# Nanobody design against a DUF211 domain-containing protein

The target is a DUF211 domain-containing protein from a Thermoproteota archaeon.

Target sequence: MLLGLSSNSKEDSNKKISITRLVFDVVKPHKPDIVELSEAIAKLNGVKRVDIDVKDYDSNIERLRLVTVGDSLDLEIIKKTIKEYGGNVASLDGVSTLGESEEEK

Starting nanobody, numbered sequentially along its chain: QVQLQESGGGLVQAGGSLRLSCAASGNISSSALMGWYRQAPGKEREFVAGIFRNGDTLYADSVKGRFTISRDNAKNTVYLQMNSLKPEDTAVYYCAVLQLTTGGDLRFTPYWGQGTQVTVSS

Computed backbone of the complex, before any changes:
């Protein structure tokens, strides 16, 4: 009986990890408005849907739940875009991640 | 529990400057917005300026370019530098901590100081 001792201990580093959903808690001034912000994020690579709900506000600021859905979302670019539109990401409240083969979807 | 102690209010001529301070103590979330609201007689309290722990700032449009908020994280103290003051800046200025509660409601949870009067004479 011959036992093969070669081991596949090196893992396939080509496995693709894709962030598919990010949920942000955002505080921003009222302008630019949430329509402008949602459009800016929707133009980013990989973004398929942006949902923004105003959860609280006062005279000059608002608190948002901001959800981005897509494929291979770039957390840092999305955060940067939010900041460019006057928002501050108070926390990242949700993430969905998919481990898939690069070839298939 | 959050406790807030303001200082620096007073009477100043139009075009002058004042610096407000607010020392905060107690359990303050790392995501909390610290800052200032103001209320003039007969008007609603309005947001003026705020600063997050990471240094990001927010300003009401009426004070942009004239007011600067800053924070000393070691002392847990925020400052409002008010320049080019106008009579319409006259108000009671309240230090505020807006805790960002988690859970389904996602509301601002404000804690207030007692207020300090700022009066700008023409």
């Amino acid at each position: 009986m011959l036992l093969g001792l070669s081991s596949n201990s090196k893992e396939d580093s080509n496995k693709k990890i894709s962030i598919t959903r990010l949920v942000f808690d955002v505080v921003k001034p009222h302008k630019p408005d949430i329509v402008e912000l949602s459009e800016a994020i929707a133009k980013l690579n990989g973004v398929k849907r942006v949902d923004i709900d105003v959860k609280d506000y006062d005279s000059n600021i608002e608190r948002l739940r901001l959800v981005t859905v897509g494929d291979s979302l770039d957390l840092e670019i999305i955060k940067k875009t939010i900041k460019e539109y006057g928002g501050n990401v108070a926390s990242l409240d949700g993430v969905s991640t998919l481990g898939e083969s690069e070839e298939e979807k | 529990q959050v406790q807030l102690q303001e200082s620096g209010g007073g009477l100043v001529q139009a075009g002058g400057s004042l610096r407000l301070s607010c020392a905060a103590s107690g359990n303050i979330s790392s995501s909390a917005l610290m800052g200032w609201y103001r209320q003039a007689p007969g008007k609603e309290r309005e947001f003026v300026a705020g600063i997050f722990r990471n240094g990001d700032t927010l300003y009401a449009d009426s004070v942009k370019g004239r007011f600067t908020i800053s924070r000393d994280n070691a002392k847990n103290t925020v400052y409002l530098q008010m320049n080019s003051l106008k009579p319409e800046d006259t108000a009671v200025y309240y230090c505020a901590v807006l805790q960002l509660t988690t859970g389904g409601d996602l509301r601002f949870t404000p804690y207030w100081g007692q207020g300090t009067q700022v009066t700008v004479s023409s």

All structures and outcomes here are computed predictions of the binding interface, not measurements.

## CDR2 and CDR3 against the target's strands

The first candidate, L58N in the nanobody's CDR2, was disfavored by the calculation relative to the starting design. L58 had rested against the target's V27 and P29, both nonpolar strand residues, and with asparagine no reliable pose emerged. A polar amide was probably a poor substitute for leucine on that patch, at least in this sequence. L58 stayed.

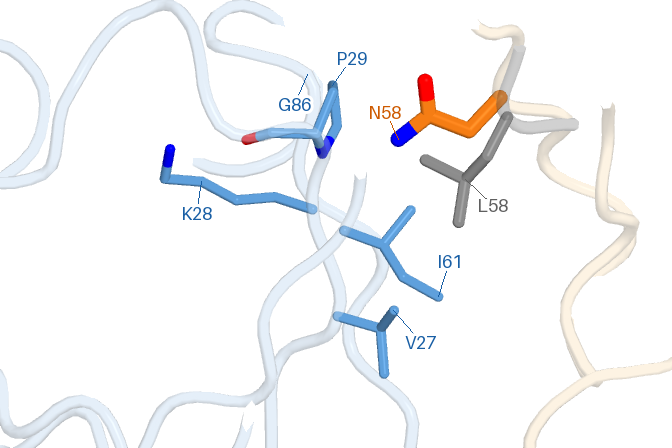
L58N near the target's V27, K28 and P29, with the variant laid onto the earlier pose; the old side chain is gray, the new one orange and the target's residues blue. Here and below, any dashes link polar atoms that lie close in one sampled model; a bond that most other predictions lack is treated as absent in the text.

L100H, in CDR3, was a predicted loss. The leucine had packed against the target's V27 and R63, whereas the histidine candidate could not be placed with confidence. Arginine has a hydrocarbon stem below its charged tip, so together with a valine it can offer a fairly greasy surface. A flexible aliphatic side chain plausibly suited that surface better than a rigid, polar ring.

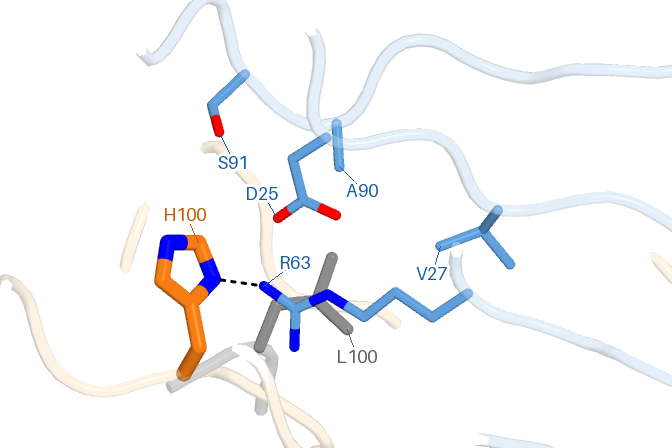
L100H with the target's D25, V27, R63, A90 and S91.

The calculation disfavored D105E, also in CDR3. The nanobody's D105 had no lasting contact with the target, yet lengthening it by one methylene group, with the charge unchanged, left the complex without a dependable pose. The contacts did not explain this result.

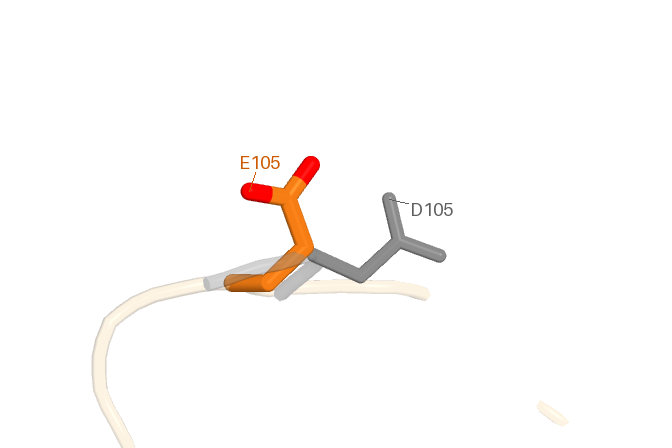
D105E, with no target residue close enough to be drawn.

L106P made no appreciable predicted difference. In CDR3, L106 had lain against the target's K55, R63 and R65, and proline kept only the contact with K55. The shorter reach came at no evident cost, perhaps because leucine's contacts with the arginines contributed little. The starting design remained the best design so far.

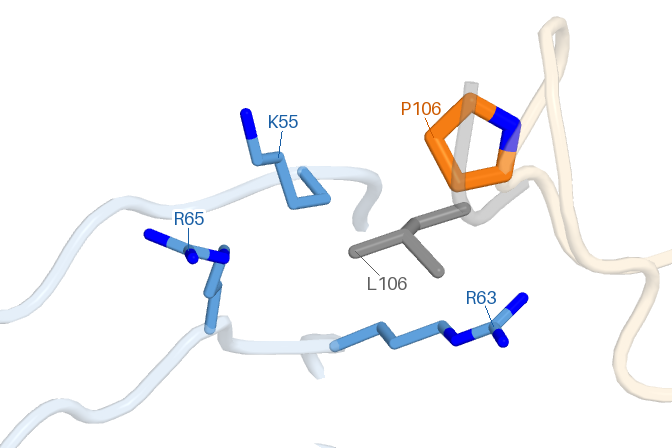
L106P with the target's K55, R63 and R65.

D105N was likewise neutral in the calculation and was not kept. Neither the aspartate nor the asparagine touched the target consistently. The negative charge at nanobody position 105 therefore seemed dispensable. Since the similarly sized amide was tolerated and the longer glutamate was not, side-chain length may have mattered more, possibly through the shape of the loop.

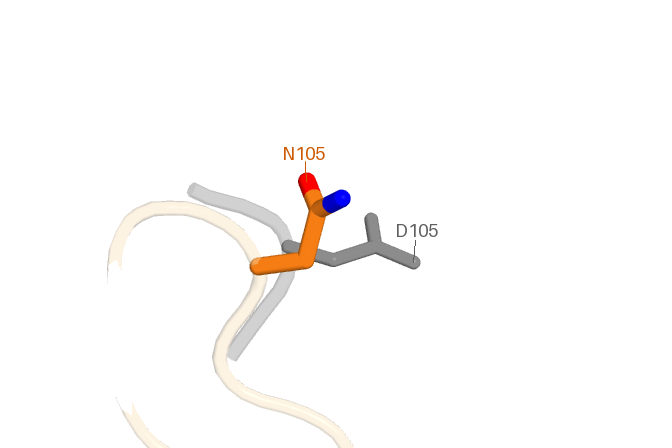
D105N, with no target residue near enough to appear.

L106M brought a predicted gain. Methionine preserved leucine's packing against the target's K55, R63 and R65 and also reached its D25. Long, unbranched and flexible, it probably settled more readily among the stems of these charged residues. The candidate became the best design so far, and M106 was carried forward.

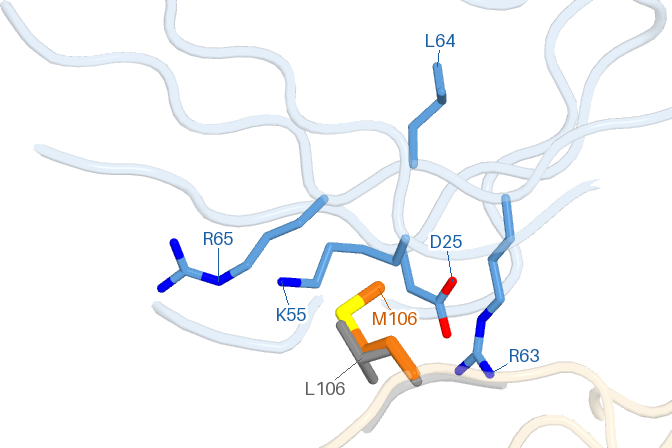
L106M with the target's D25, K55, R63, L64 and R65.

## Around the target's I61 and V27

L33T, in CDR1, produced a large predicted loss. L33 had only grazed the target's I61, but with the smaller, more polar threonine the calculation found no convincing arrangement of the complex. So light a contact hardly accounted for the size of the effect. The leucine may also have supported neighboring parts of the nanobody's own binding surface.

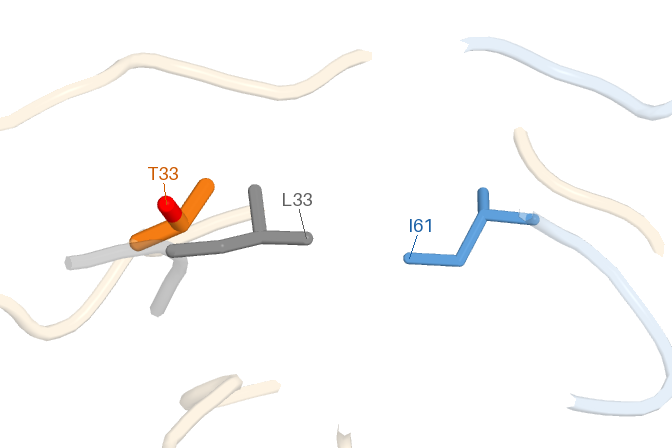
L33T with the target's I61.

L98W, at the base of CDR3, was strongly disfavored by the calculation. L98 had also made only glancing contact with the target's I61, and the tryptophan candidate had no trustworthy pose. A large indole may have crowded the target or the nanobody's own loop. A light contact was evidently no guarantee of spare room.

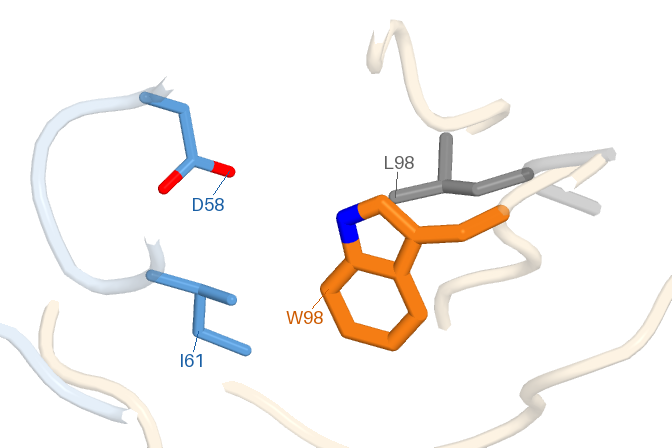
L98W with the target's D58 and I61.

A large predicted loss followed from F52T in CDR2. The phenylalanine had packed against the target's V27 and N88, and its replacement left the placement of the nanobody uncertain. Threonine is short and carries a hydroxyl, so it probably supplied too little nonpolar surface to fill the space.

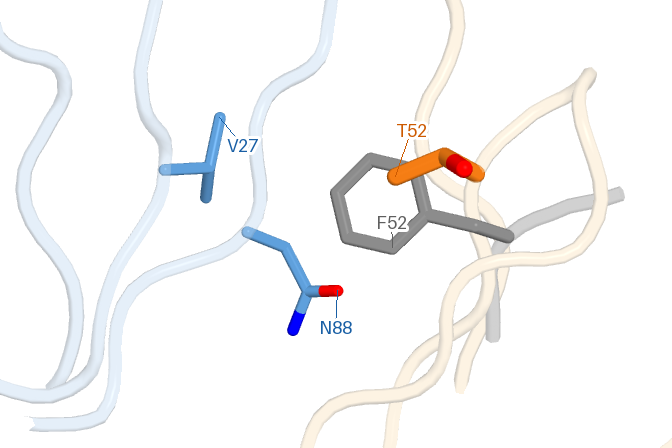
F52T with the target's V27 and N88.

The calculation strongly disfavored L100Y. The leucine's packing against the target's V27 and R63 again gave way to an unresolved pose. Histidine and tyrosine differ in size, but both put a flat ring with a polar group where leucine had a compact, branched chain. Their shared outcome suggested a preference for aliphatic shape here. The best design so far still carried only L106M.

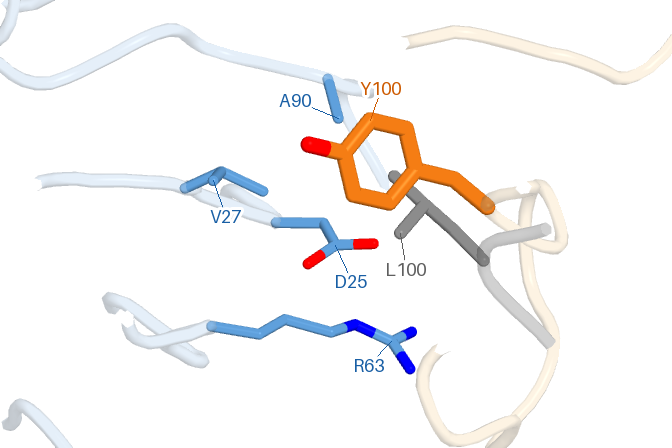
L100Y with the target's D25, V27, R63 and A90.

## The CDR3 backbone and the target's R63

T101Y, in CDR3, was favored by the calculation. Both threonine and tyrosine formed a backbone hydrogen bond with the target's R63, and the new ring added no contact of its own. The differences appeared elsewhere: the nanobody's L100 gained a backbone hydrogen bond to R63, and its F52 began to pack against the target's A90. Tyrosine may thus have helped indirectly, by adjusting how the loop sat on the target. Y101 joined M106 in the best design so far.

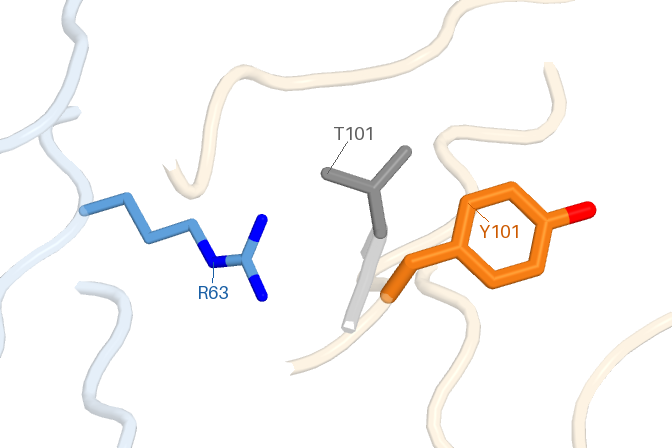
T101Y with the target's R63.

## CDR2 and the surface around the target's N88

L58N, now made alongside M106 and Y101, gave a predicted gain. Before the mutation, L58 had packed against the target's V27, K28, P29 and N88. The pose shifted with asparagine, which lay against the target's K83 and N88 and formed hydrogen bonds with N88 and the backbone of G87. An amide can both donate and accept hydrogen bonds, which plausibly suited this more polar site.

The shift extended across the interface. The nanobody's Y37 lost its hydrogen bond and packing with the target's D58, and its F47 lost a backbone hydrogen bond to the target's N60. In exchange, the nanobody's L33, Y37 and R45 came to rest against the target's N88, I61 and N60, respectively. The same mutation had been disfavored in the starting design, so its value depended on the surrounding sequence. The CDR3 mutations may have steadied the complex enough for CDR2 to relocate, although their separate roles were not tested. N58 was carried forward in the new best design so far.

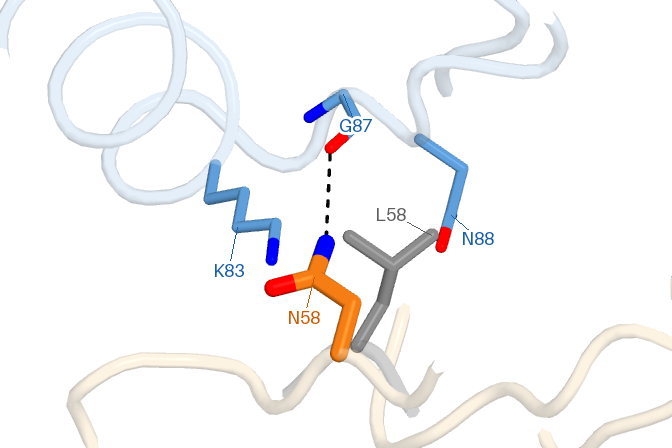
L58N with the target's K83, G87 and N88, the old binder laid onto the new pose.

F52L left the predicted outcome essentially unchanged. In the shifted pose, F52 lay against the target's N88, V89 and A90, while leucine retained only A90. Together with the earlier loss from threonine, this suggested that a sizable hydrophobic side chain mattered more than an aromatic ring, although the two mutations were made in different poses. F52 was retained.

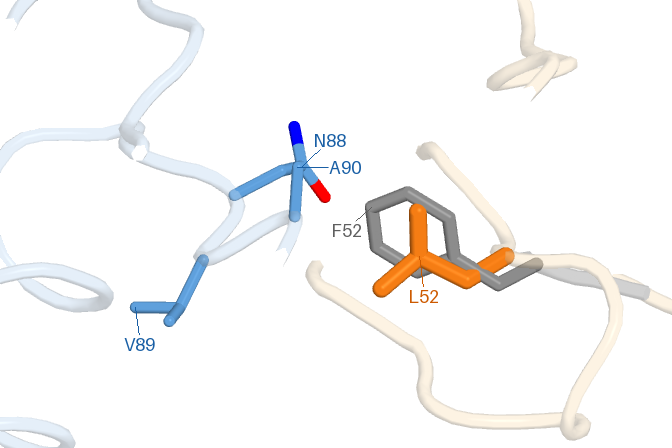
F52L with the target's N88, V89 and A90.

## CDR3 along the target's K55 to R65 stretch

M106P was heavily disfavored by the calculation. Methionine had spanned the target's D25, K55, R63 and R65, and with proline no pose could be assigned confidently. Proline had been neutral as a replacement for leucine in the starting design, so it was not inherently incompatible with this loop. Here it displaced a more favorable residue, and its constrained backbone may also have fitted less well after the intervening mutations.

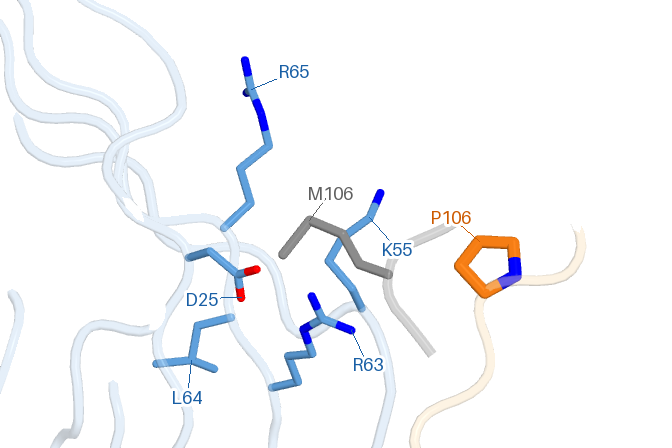
M106P with the target's D25, K55, R63, L64 and R65, the variant laid onto the earlier pose.

F108H, in CDR3, led to a large predicted loss. F108 had packed against the target's D56, Y57, D58, I61 and R63 and made a backbone hydrogen bond with the target's D56. The histidine candidate yielded no credible pose. Histidine could in principle offer the same backbone bond, so the likelier cause was its smaller, more polar ring, a poor replacement across this broad patch.

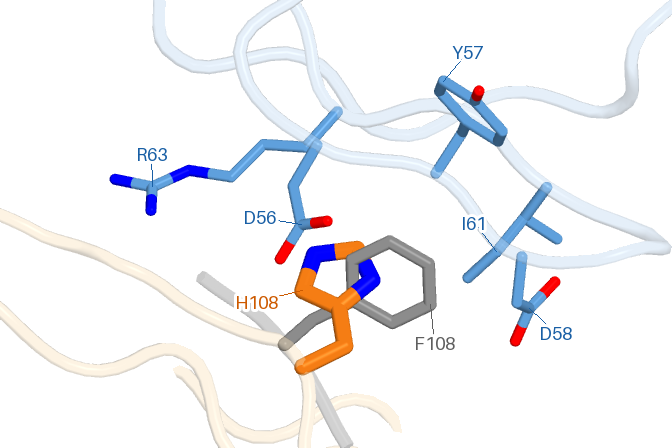
F108H with the target's D56, Y57, D58, I61 and R63.

## CDR2 and CDR1 beside the target's N88

The calculation strongly disfavored N58Y. Asparagine had packed against the target's K83 and N88, with hydrogen bonds to N88 and the G87 backbone. Tyrosine instead packed against the target's P29, G86 and N88 and bonded to the backbones of G86 and N88.

The pose moved again, partly back toward the original arrangement. The nanobody's Y37 regained its packing and hydrogen bond with the target's D58, and its F47 made a backbone hydrogen bond to the target's S59. The contacts that the nanobody's L33, Y37 and R45 had acquired with N58 disappeared. Tyrosine was probably too bulky for the site asparagine occupied, and its new hydrogen bonds did not make up for the rearrangement. N58 stayed.

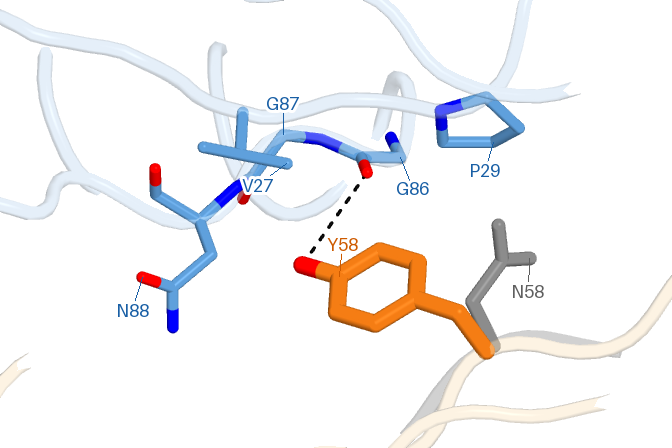
N58Y with the target's V27, P29, G86, G87 and N88, the old binder laid onto the new pose.

L33R resulted in a large predicted loss. The nanobody's L33 by then packed against the target's N88, and the arginine candidate had no well-defined pose. Both a small polar residue and a long charged one had now been strongly disfavored at this position, in different poses. That pattern pointed to a need for a medium-sized hydrophobic side chain.

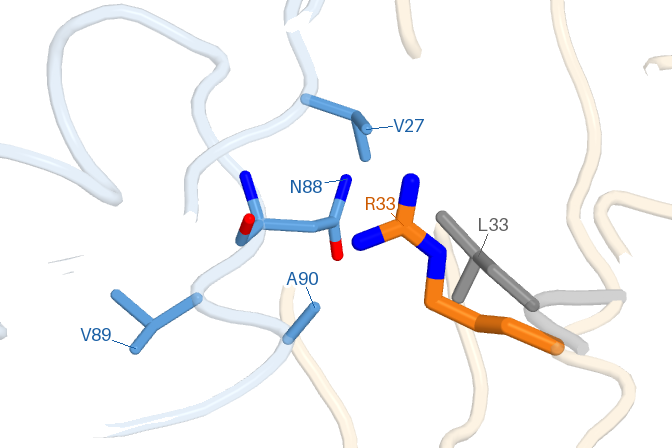
L33R with the target's V27, N88, V89 and A90, the variant laid onto the earlier pose.

## The CDR3 charge pair with the target's D56

R107Y was strongly disfavored by the calculation. The nanobody's R107 had packed against the target's D56 and formed a salt bridge with it, while making a backbone hydrogen bond to the target's R63. No reliable pose was found with tyrosine. An uncharged ring cannot form that salt bridge, which was the likeliest reason for the loss, though the change in shape may have contributed. R107 was kept.

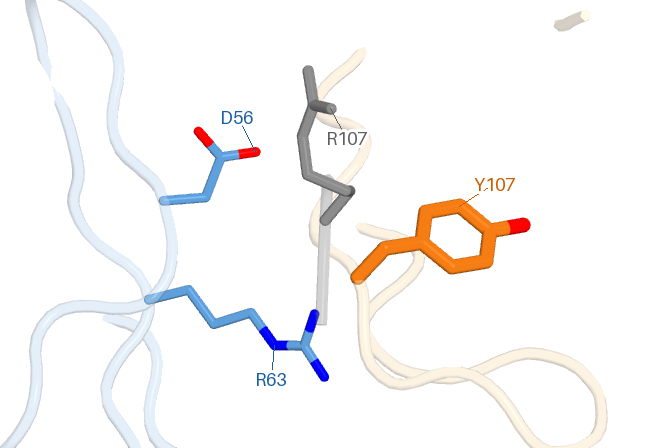
R107Y with the target's D56 and R63.

## The resulting interface

The best design overall carried L58N, T101Y and L106M. It represented a large predicted gain over the starting design, and its modelled interface was moderately confident.

Final nanobody sequence: QVQLQESGGGLVQAGGSLRLSCAASGNISSSALMGWYRQAPGKEREFVAGIFRNGDTNYADSVKGRFTISRDNAKNTVYLQMNSLKPEDTAVYYCAVLQLYTGGDMRFTPYWGQGTQVTVSS

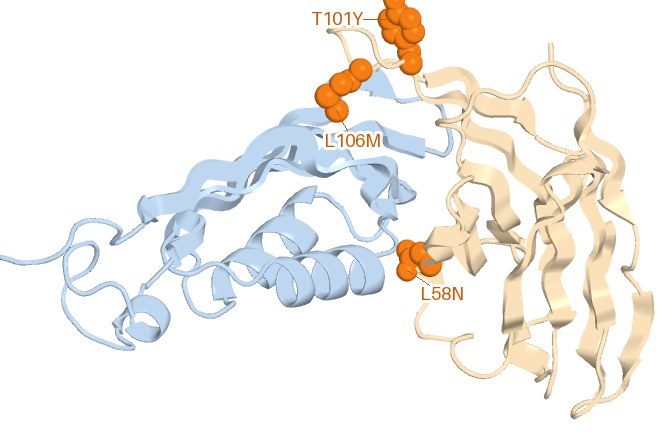
The whole final complex, with the target in pale blue, the binder in pale orange and the side chains that differ from the start as orange spheres.

## What the predictions favored on this target

CDR3 carried much of the modelled interface, centered on the target's D56 and R63. The predictions favored a positively charged arginine at nanobody position 107, opposite the target's D56, and a large nonpolar ring at 108, across the target's D56 to R63 stretch. They preferred aliphatic leucine at 100, against the target's V27 and R63, and flexible methionine at 106, among the target's D25, K55, R63 and R65. Tyrosine was favored at 101, apparently for an indirect effect.

Around the target's N88, the predictions favored hydrophobic residues at nanobody positions 33 and 52, with leucine about as good as phenylalanine at 52. At 58 they favored a small hydrogen-bonding amide, but only once M106 and Y101 were present. A mutation disfavored in one sequence could therefore be worth retesting in another.

The predictions argued against polar or charged replacements at nanobody position 33, threonine at 52, bulky rings at 58 and 98, polar rings at 100 and 108, and an uncharged ring at 107. Glutamate at 105 and proline in place of M106 were also disfavored. Even positions with little or no target contact, such as 98 and 105, could not be assumed free to change.